Minibinder designs against Fur-regulated basic protein B

The starting design is an 86-residue minibinder that lays its first two helices along a helical stretch of the target, Fur-regulated basic protein B from Bacilli (possibly one domain of it). All structures and outcomes here are computed, and none has been checked by experiment.

Target sequence: MMNDPERQKMREAVKRTIDMNRALLEKAEELLNENKHLEEENKKWREFYESGSRIYRISQGNQPPTKE

Starting design: SKKKKKKEGGDDDLVVEELEKFLKSNQPLISVARSAIKAGEKDLVKILLKSFKDNLEFLEKNVPPDLRKDVVKEMKKLAKEVEKEM

A model of the two together, with the target as the first chain:
Amino acid sequence: MMNDPERQKMREAVKRTIDMNRALLEKAEELLNENKHLEEENKKWREFYESGSRIYRISQGNQPPTKE
Amino acid sequence: SKKKKKKEGGDDDLVVEELEKFLKSNQPLISVARSAIKAGEKDLVKILLKSFKDNLEFLEKNVPPDLRKDVVKEMKKLAKEVEKEM
């Protein structure tokens, strides 16, 4: 059983914990969103490099000598 | 449908109300931890789960058993679920 001063301190600690959870969740969500954005950027760069590598090979190796 | 929730006193009602807010503030730690698992963010999962478990320990040390029993049971269940998903 808690007396009045103990209940007051508990209530304040609960409010402080709620605020800390909110701050942690905001940072965690920012990190996850940034990671998702970076993964999407890496996928776009990987696909771009793969497409460019394919185009480069066609330009270098697959073009027949036509103008002789 | 017997409404026998509260009597006079009011002190336990205020504590129960704060515990409901406490539980609601801790549940998203689990939801975000699950998202972190999907993202492969293992260190973030550990941080979120540790914070959740520290908050559970706070309840066990600071809240009378009769008031904390249901919240503690739910929080232990949620922590266990995340540990299995890791």

Binder helix 1 sets Phe22 against target Val14 and Thr17, and Pro28, Leu29 and Val32 against target Leu25. From helix 2, binder Leu44 and Leu48 meet target Ala28. Amid these greasy contacts, target Asn21 hydrogen-bonds with binder Ser25, Asn26 and Asn55.

The first design carries E18I, E41M and L67A, and predicted affinity increases. Binder Ile18 reaches target Met10 and Val14, where the glutamate lay against target Arg11. In the binder loop, Met41 gives up a hydrogen bond to target Asn35 but packs across target Leu31, Leu32 and Asn35. Binder position 67 makes no lasting contact. Better hydrophobic coverage probably helps, though no mutation is isolated. All three enter the running best.

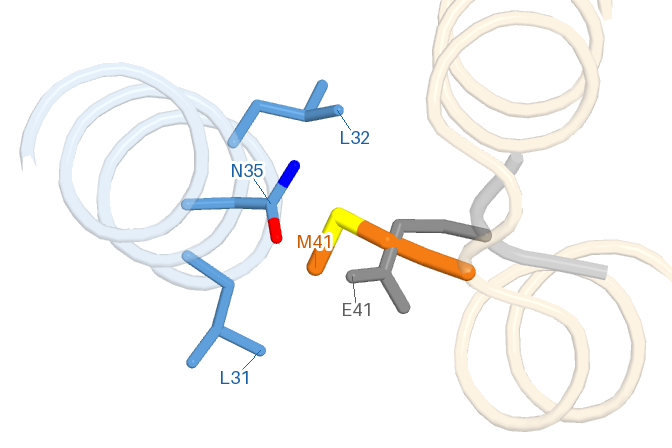
E41M beside target Leu31, Leu32 and Asn35, with the old side chain gray, the new one orange and target residues blue. In every panel, a dashed line is a polar contact in that particular model; the description keeps to bonds found in a majority of the models.

With V15M and M41D, the design ranks far lower, and no reliable pose emerges. Binder Val15 had rested on target Arg7. Aspartate is probably too short and polar for the target leucines that binder Met41 covers, but either mutation could be responsible.

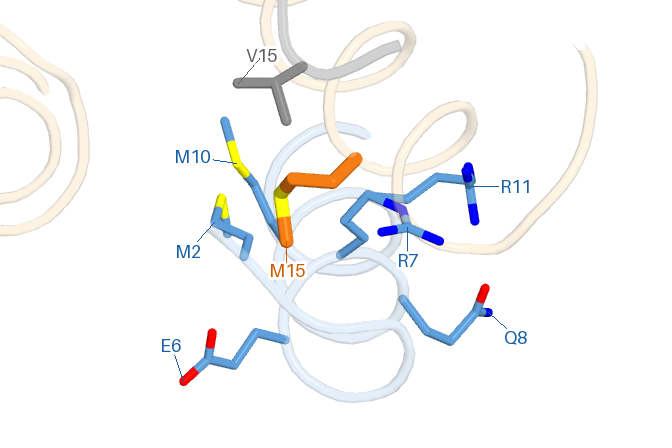
V15M laid onto the earlier pose, near target Arg7, Met10 and Arg11.

S25P with S51V sharply decreases predicted affinity, leaving the binder's placement uncertain. Binder Ser25 had hydrogen-bonded to target Asn21, while Ser51 in helix 2 only grazed the target. Proline removes the hydroxyl and may distort helix 1 at the center of the interface.

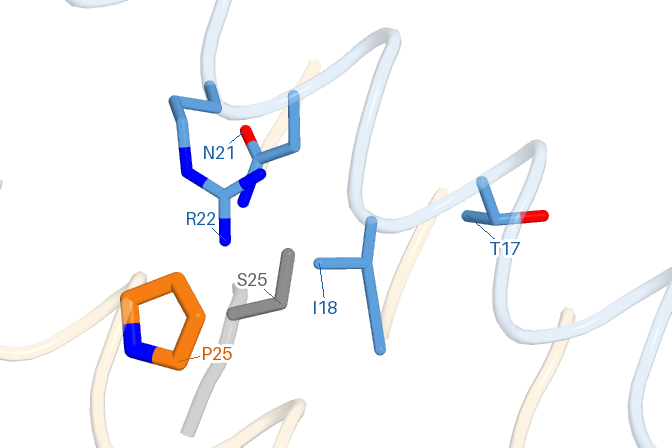
S25P near target Thr17, Ile18 and Asn21.

Together, D11E, F22W and M41Y are predicted to destabilize the complex greatly. Binder position 11 trades its salt bridge with target Arg7 for contact with target Met1. Binder Trp22 keeps the phenylalanine's partners, while Tyr41 loses target Leu32. The lost charge pair or a poor fit of the larger rings could account for this.

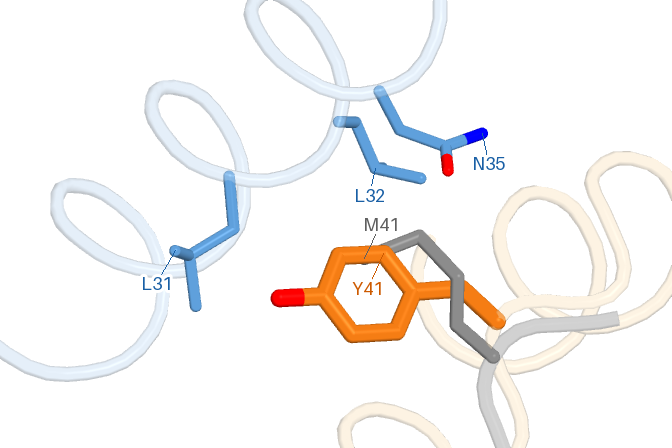
M41Y beside target Leu31, Leu32 and Asn35.

A design with A36D and L48Y ranks much lower and cannot be placed with confidence. Binder Leu48 had fitted against target Leu24 and Ala28, where tyrosine may be too bulky. Binder Asp36 would also bring a charge near target Leu32, which the alanine only brushed.

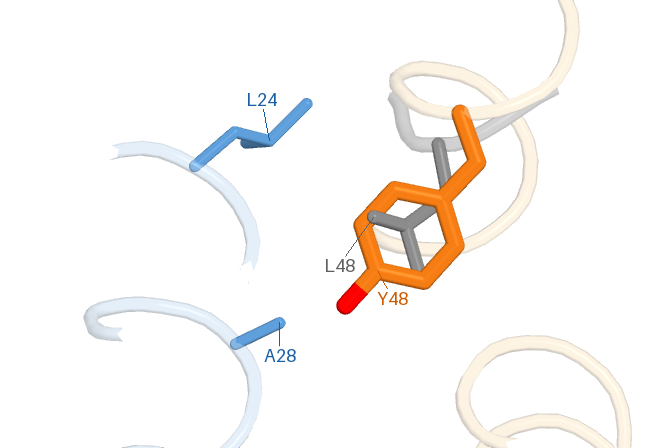
L48Y laid onto the earlier pose, beside target Leu24 and Ala28.

Predicted affinity decreases steeply with S35V, N55T and F58E. Binder Val35 and Thr55 keep their predecessors' partners, while Glu58 exchanges packing on target Ala13 for a salt bridge to target Arg16. Binder Ser25 loses its backbone hydrogen bond, and binder Leu48 leaves target Ala28. The new charge pair apparently cannot repay these losses.

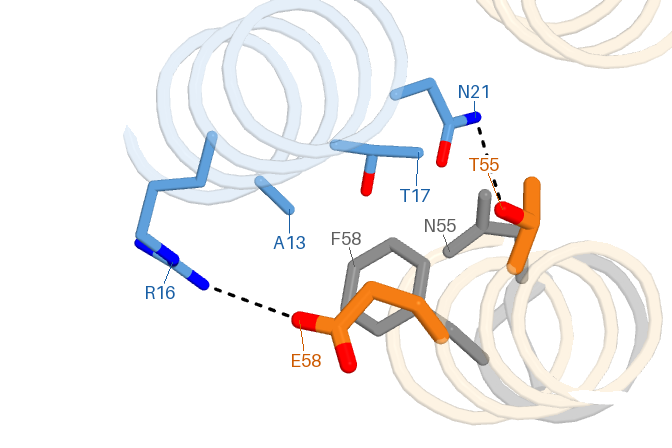
N55T and F58E with target Ala13, Arg16, Thr17 and Asn21.

Next come K21P and V63A, and the design ranks higher. Binder Pro21 hardly reaches target Ile18, and Ala63 in the binder loop stays on target Met10. The larger change is early in helix 1: binder Asp13 gains a backbone hydrogen bond to target Arg7, binder Glu17 replaces Asp11 as that arginine's salt-bridge partner, and binder Leu14 meets target Met2. Proline may reposition this segment, though its effect is not isolated. Both mutations join the running best.

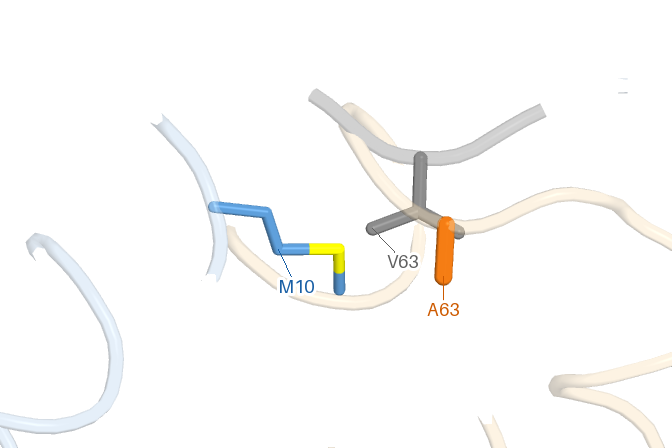
V63A beside target Met10.

The combination of I18P, F22L and P64A is predicted to destabilize the complex. Binder Pro18 loses the isoleucine's contacts with target Met10, Arg11 and Val14. Binder Leu22 keeps target Thr17 but not Val14, and binder Ala64 lets go of target Met2. Thinner hydrophobic packing is the likely cost.

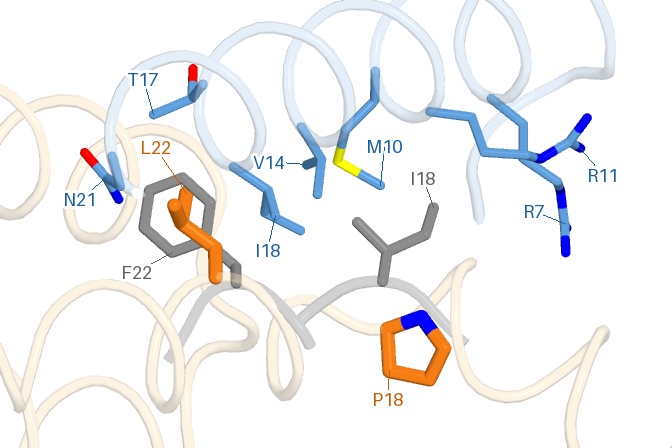
I18P and F22L near target Met10, Arg11, Val14 and Thr17.

P28S and D66H leave predicted affinity about unchanged, so the running best stands. Binder Ser28 meets target Leu25 as the proline did, and His66 in binder helix 3 only skims target Met1. Position 28 seems not to require proline.

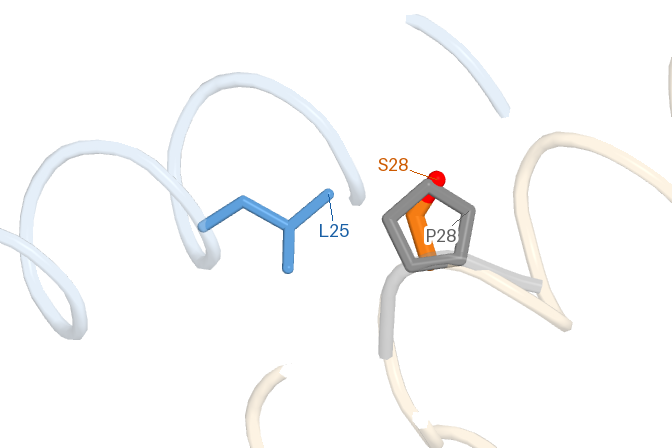
P28S beside target Leu25.

F22Q, M41Y and F58H produce a design that ranks far lower, with no dependable pose. All three put more polar groups where the binder had packed against the target, at Val14, Leu31 and Ala13 respectively. Those nonpolar surfaces probably offer little in return for stripping water from polar atoms.

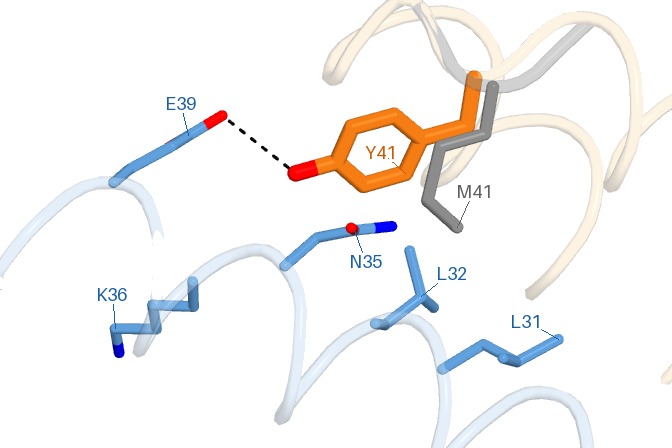
M41Y near target Leu31, Leu32, Asn35, Lys36 and Glu39.

With I47R and S51V, the rank is essentially the same, and neither is kept. Binder Val51 now packs against target Leu24 and binder Arg47 finds no steady partner, while binder Ile18, Leu48 and Asn55 shed some packing. Tolerance of valine here suggests that proline was the main problem in the S25P and S51V pair.

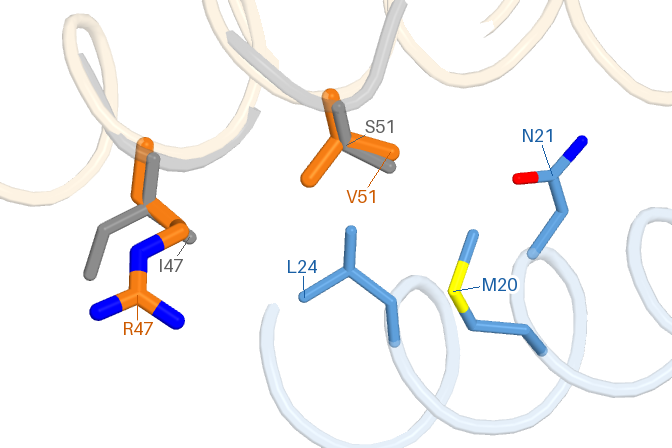
S51V and I47R near target Met20, Asn21 and Leu24.

Pairing E17R with P28S makes little difference to predicted affinity, and the running best stays. Binder Ser28 again touches target Leu25, while binder Arg17 forfeits the salt bridges to target Arg7 and Arg11. These bridges appear dispensable, perhaps because water competes well for such charges.

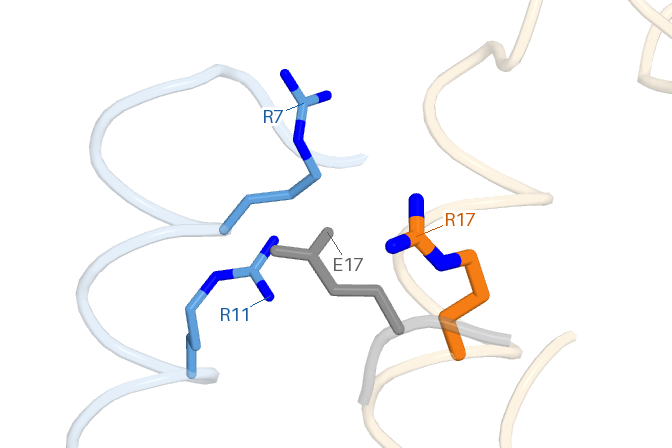
E17R near target Arg7 and Arg11.

E17K with L29V is predicted to destabilize the complex severely. The same salt bridges disappear, and binder Val29 holds target Leu25 but no longer reaches Leu24. Since a positive residue at binder position 17 was just tolerated, suspicion falls on valine, which is shorter than leucine and less comfortable in a helix.

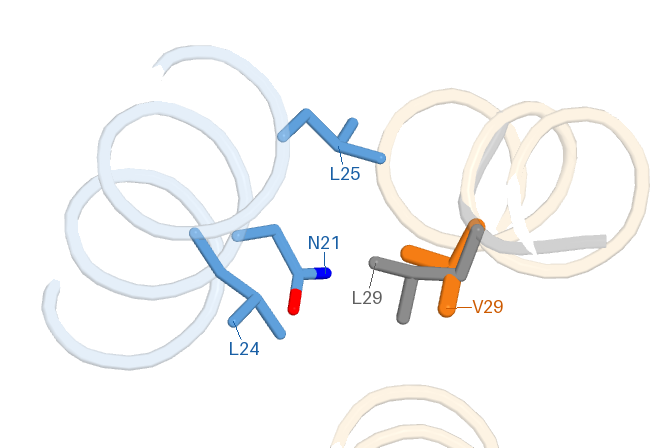
L29V beside target Asn21, Leu24 and Leu25.

The design bearing D11L, D13P and E17R ranks lower. Binder position 11 has no steady partner before or after, while Pro13 and Arg17 both lose target Arg7. Farther along, binder Asn26 loses target Asn21 and binder Leu29 loses target Leu24, so the disturbance may spread into the central interface.

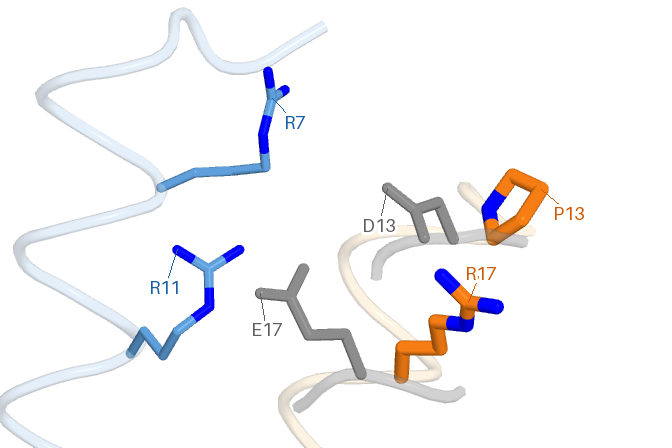
E17R and D13P near target Arg7 and Arg11.

Under F22Y, L29Y and A39Q, predicted affinity decreases. Both binder tyrosines retain the old packing, and Tyr29 adds a hydrogen bond to target Asn21. Binder Gln39 bonds to target Asn35 and the backbone of target Leu32, which the alanine scarcely reached. Some polar contacts to target Arg7 and Asn21 vanish elsewhere, but the contacts do not clearly explain the result.

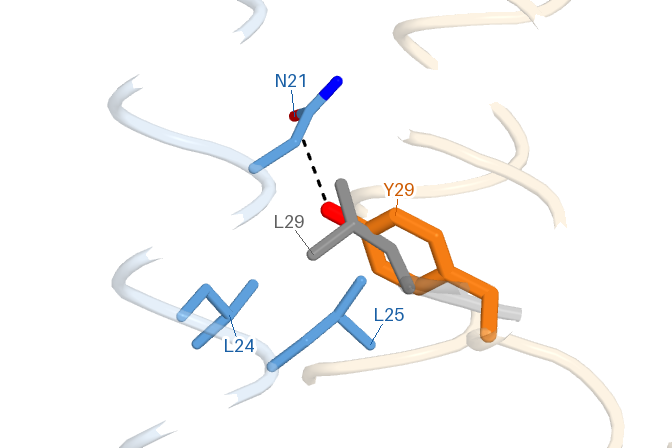
L29Y beside target Asn21, Leu24 and Leu25.

Introducing D13W and N26Q sends the design much lower in rank. Binder Trp13 lies on target Arg7 and Arg11 in place of a backbone hydrogen bond, and the longer binder Gln26 loses its hydrogen bond to target Asn21. Binder Ile18 also leaves target Met10. Added bulk and altered bonding geometry could both contribute.

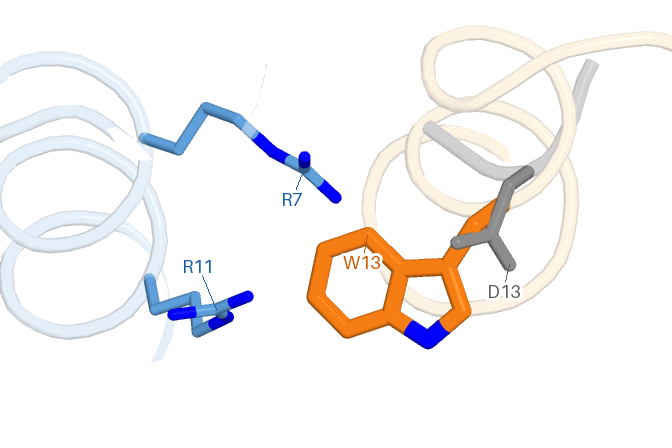
D13W near target Arg7 and Arg11.

L14D and E17R decrease predicted affinity. Binder Asp14 swaps packing on target Met2 and Arg7 for a salt bridge to that arginine, while binder Arg17 again has no steady partner. Given the earlier tolerance of E17R, leucine probably suits binder position 14 better than a charge does.

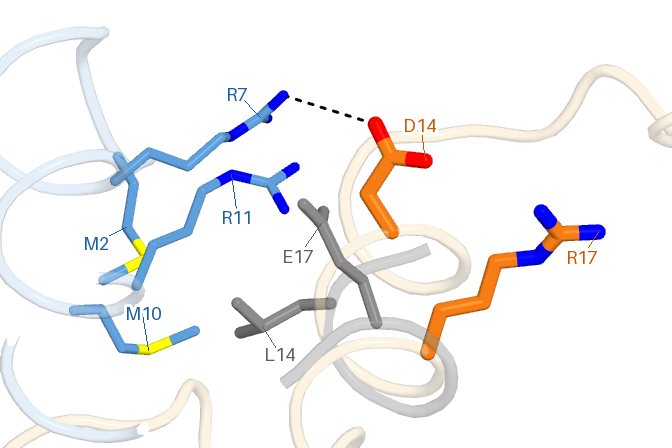
L14D and E17R near target Met2, Arg7, Met10 and Arg11.

The best design overall carries E18I, K21P, E41M, V63A and L67A. It ranks higher than the start, and its interface is predicted with confidence.

Final design: SKKKKKKEGGDDDLVVEILEPFLKSNQPLISVARSAIKAGMKDLVKILLKSFKDNLEFLEKNAPPDARKDVVKEMKKLAKEVEKEM

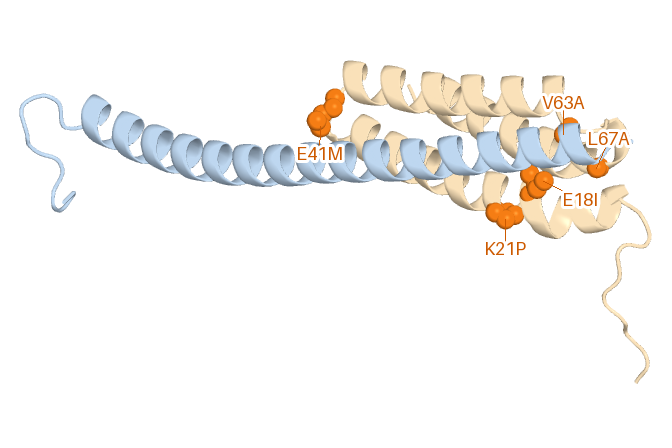
The final complex, with the target pale blue, the binder pale orange and side chains that differ from the start as orange spheres.

The predictions favor a binder that follows the target's hydrophobic stripe with well-fitted nonpolar side chains. Binder Leu14, Ile18, Phe22 and Phe58 cover the stretch from target Met2 to Thr17, binder Leu29 and Leu48 cover target Leu24, Leu25 and Ala28, and binder Met41 covers target Leu31 and Leu32. In the middle, the favored partners for target Asn21 are small hydrogen-bonding residues: binder Ser25, Asn26 and Asn55. Binder positions 28, 47, 51 and 66 look more forgiving, and salt bridges seem secondary to packing.

Because the mutations came in groups, advice on single positions is an inference. The predictions disfavor charged or more polar replacements along the stripe, shorter or bulkier residues at binder positions 22 and 29, and proline at contact positions 18 and 25, although the best design accommodates one at the peripheral position 21.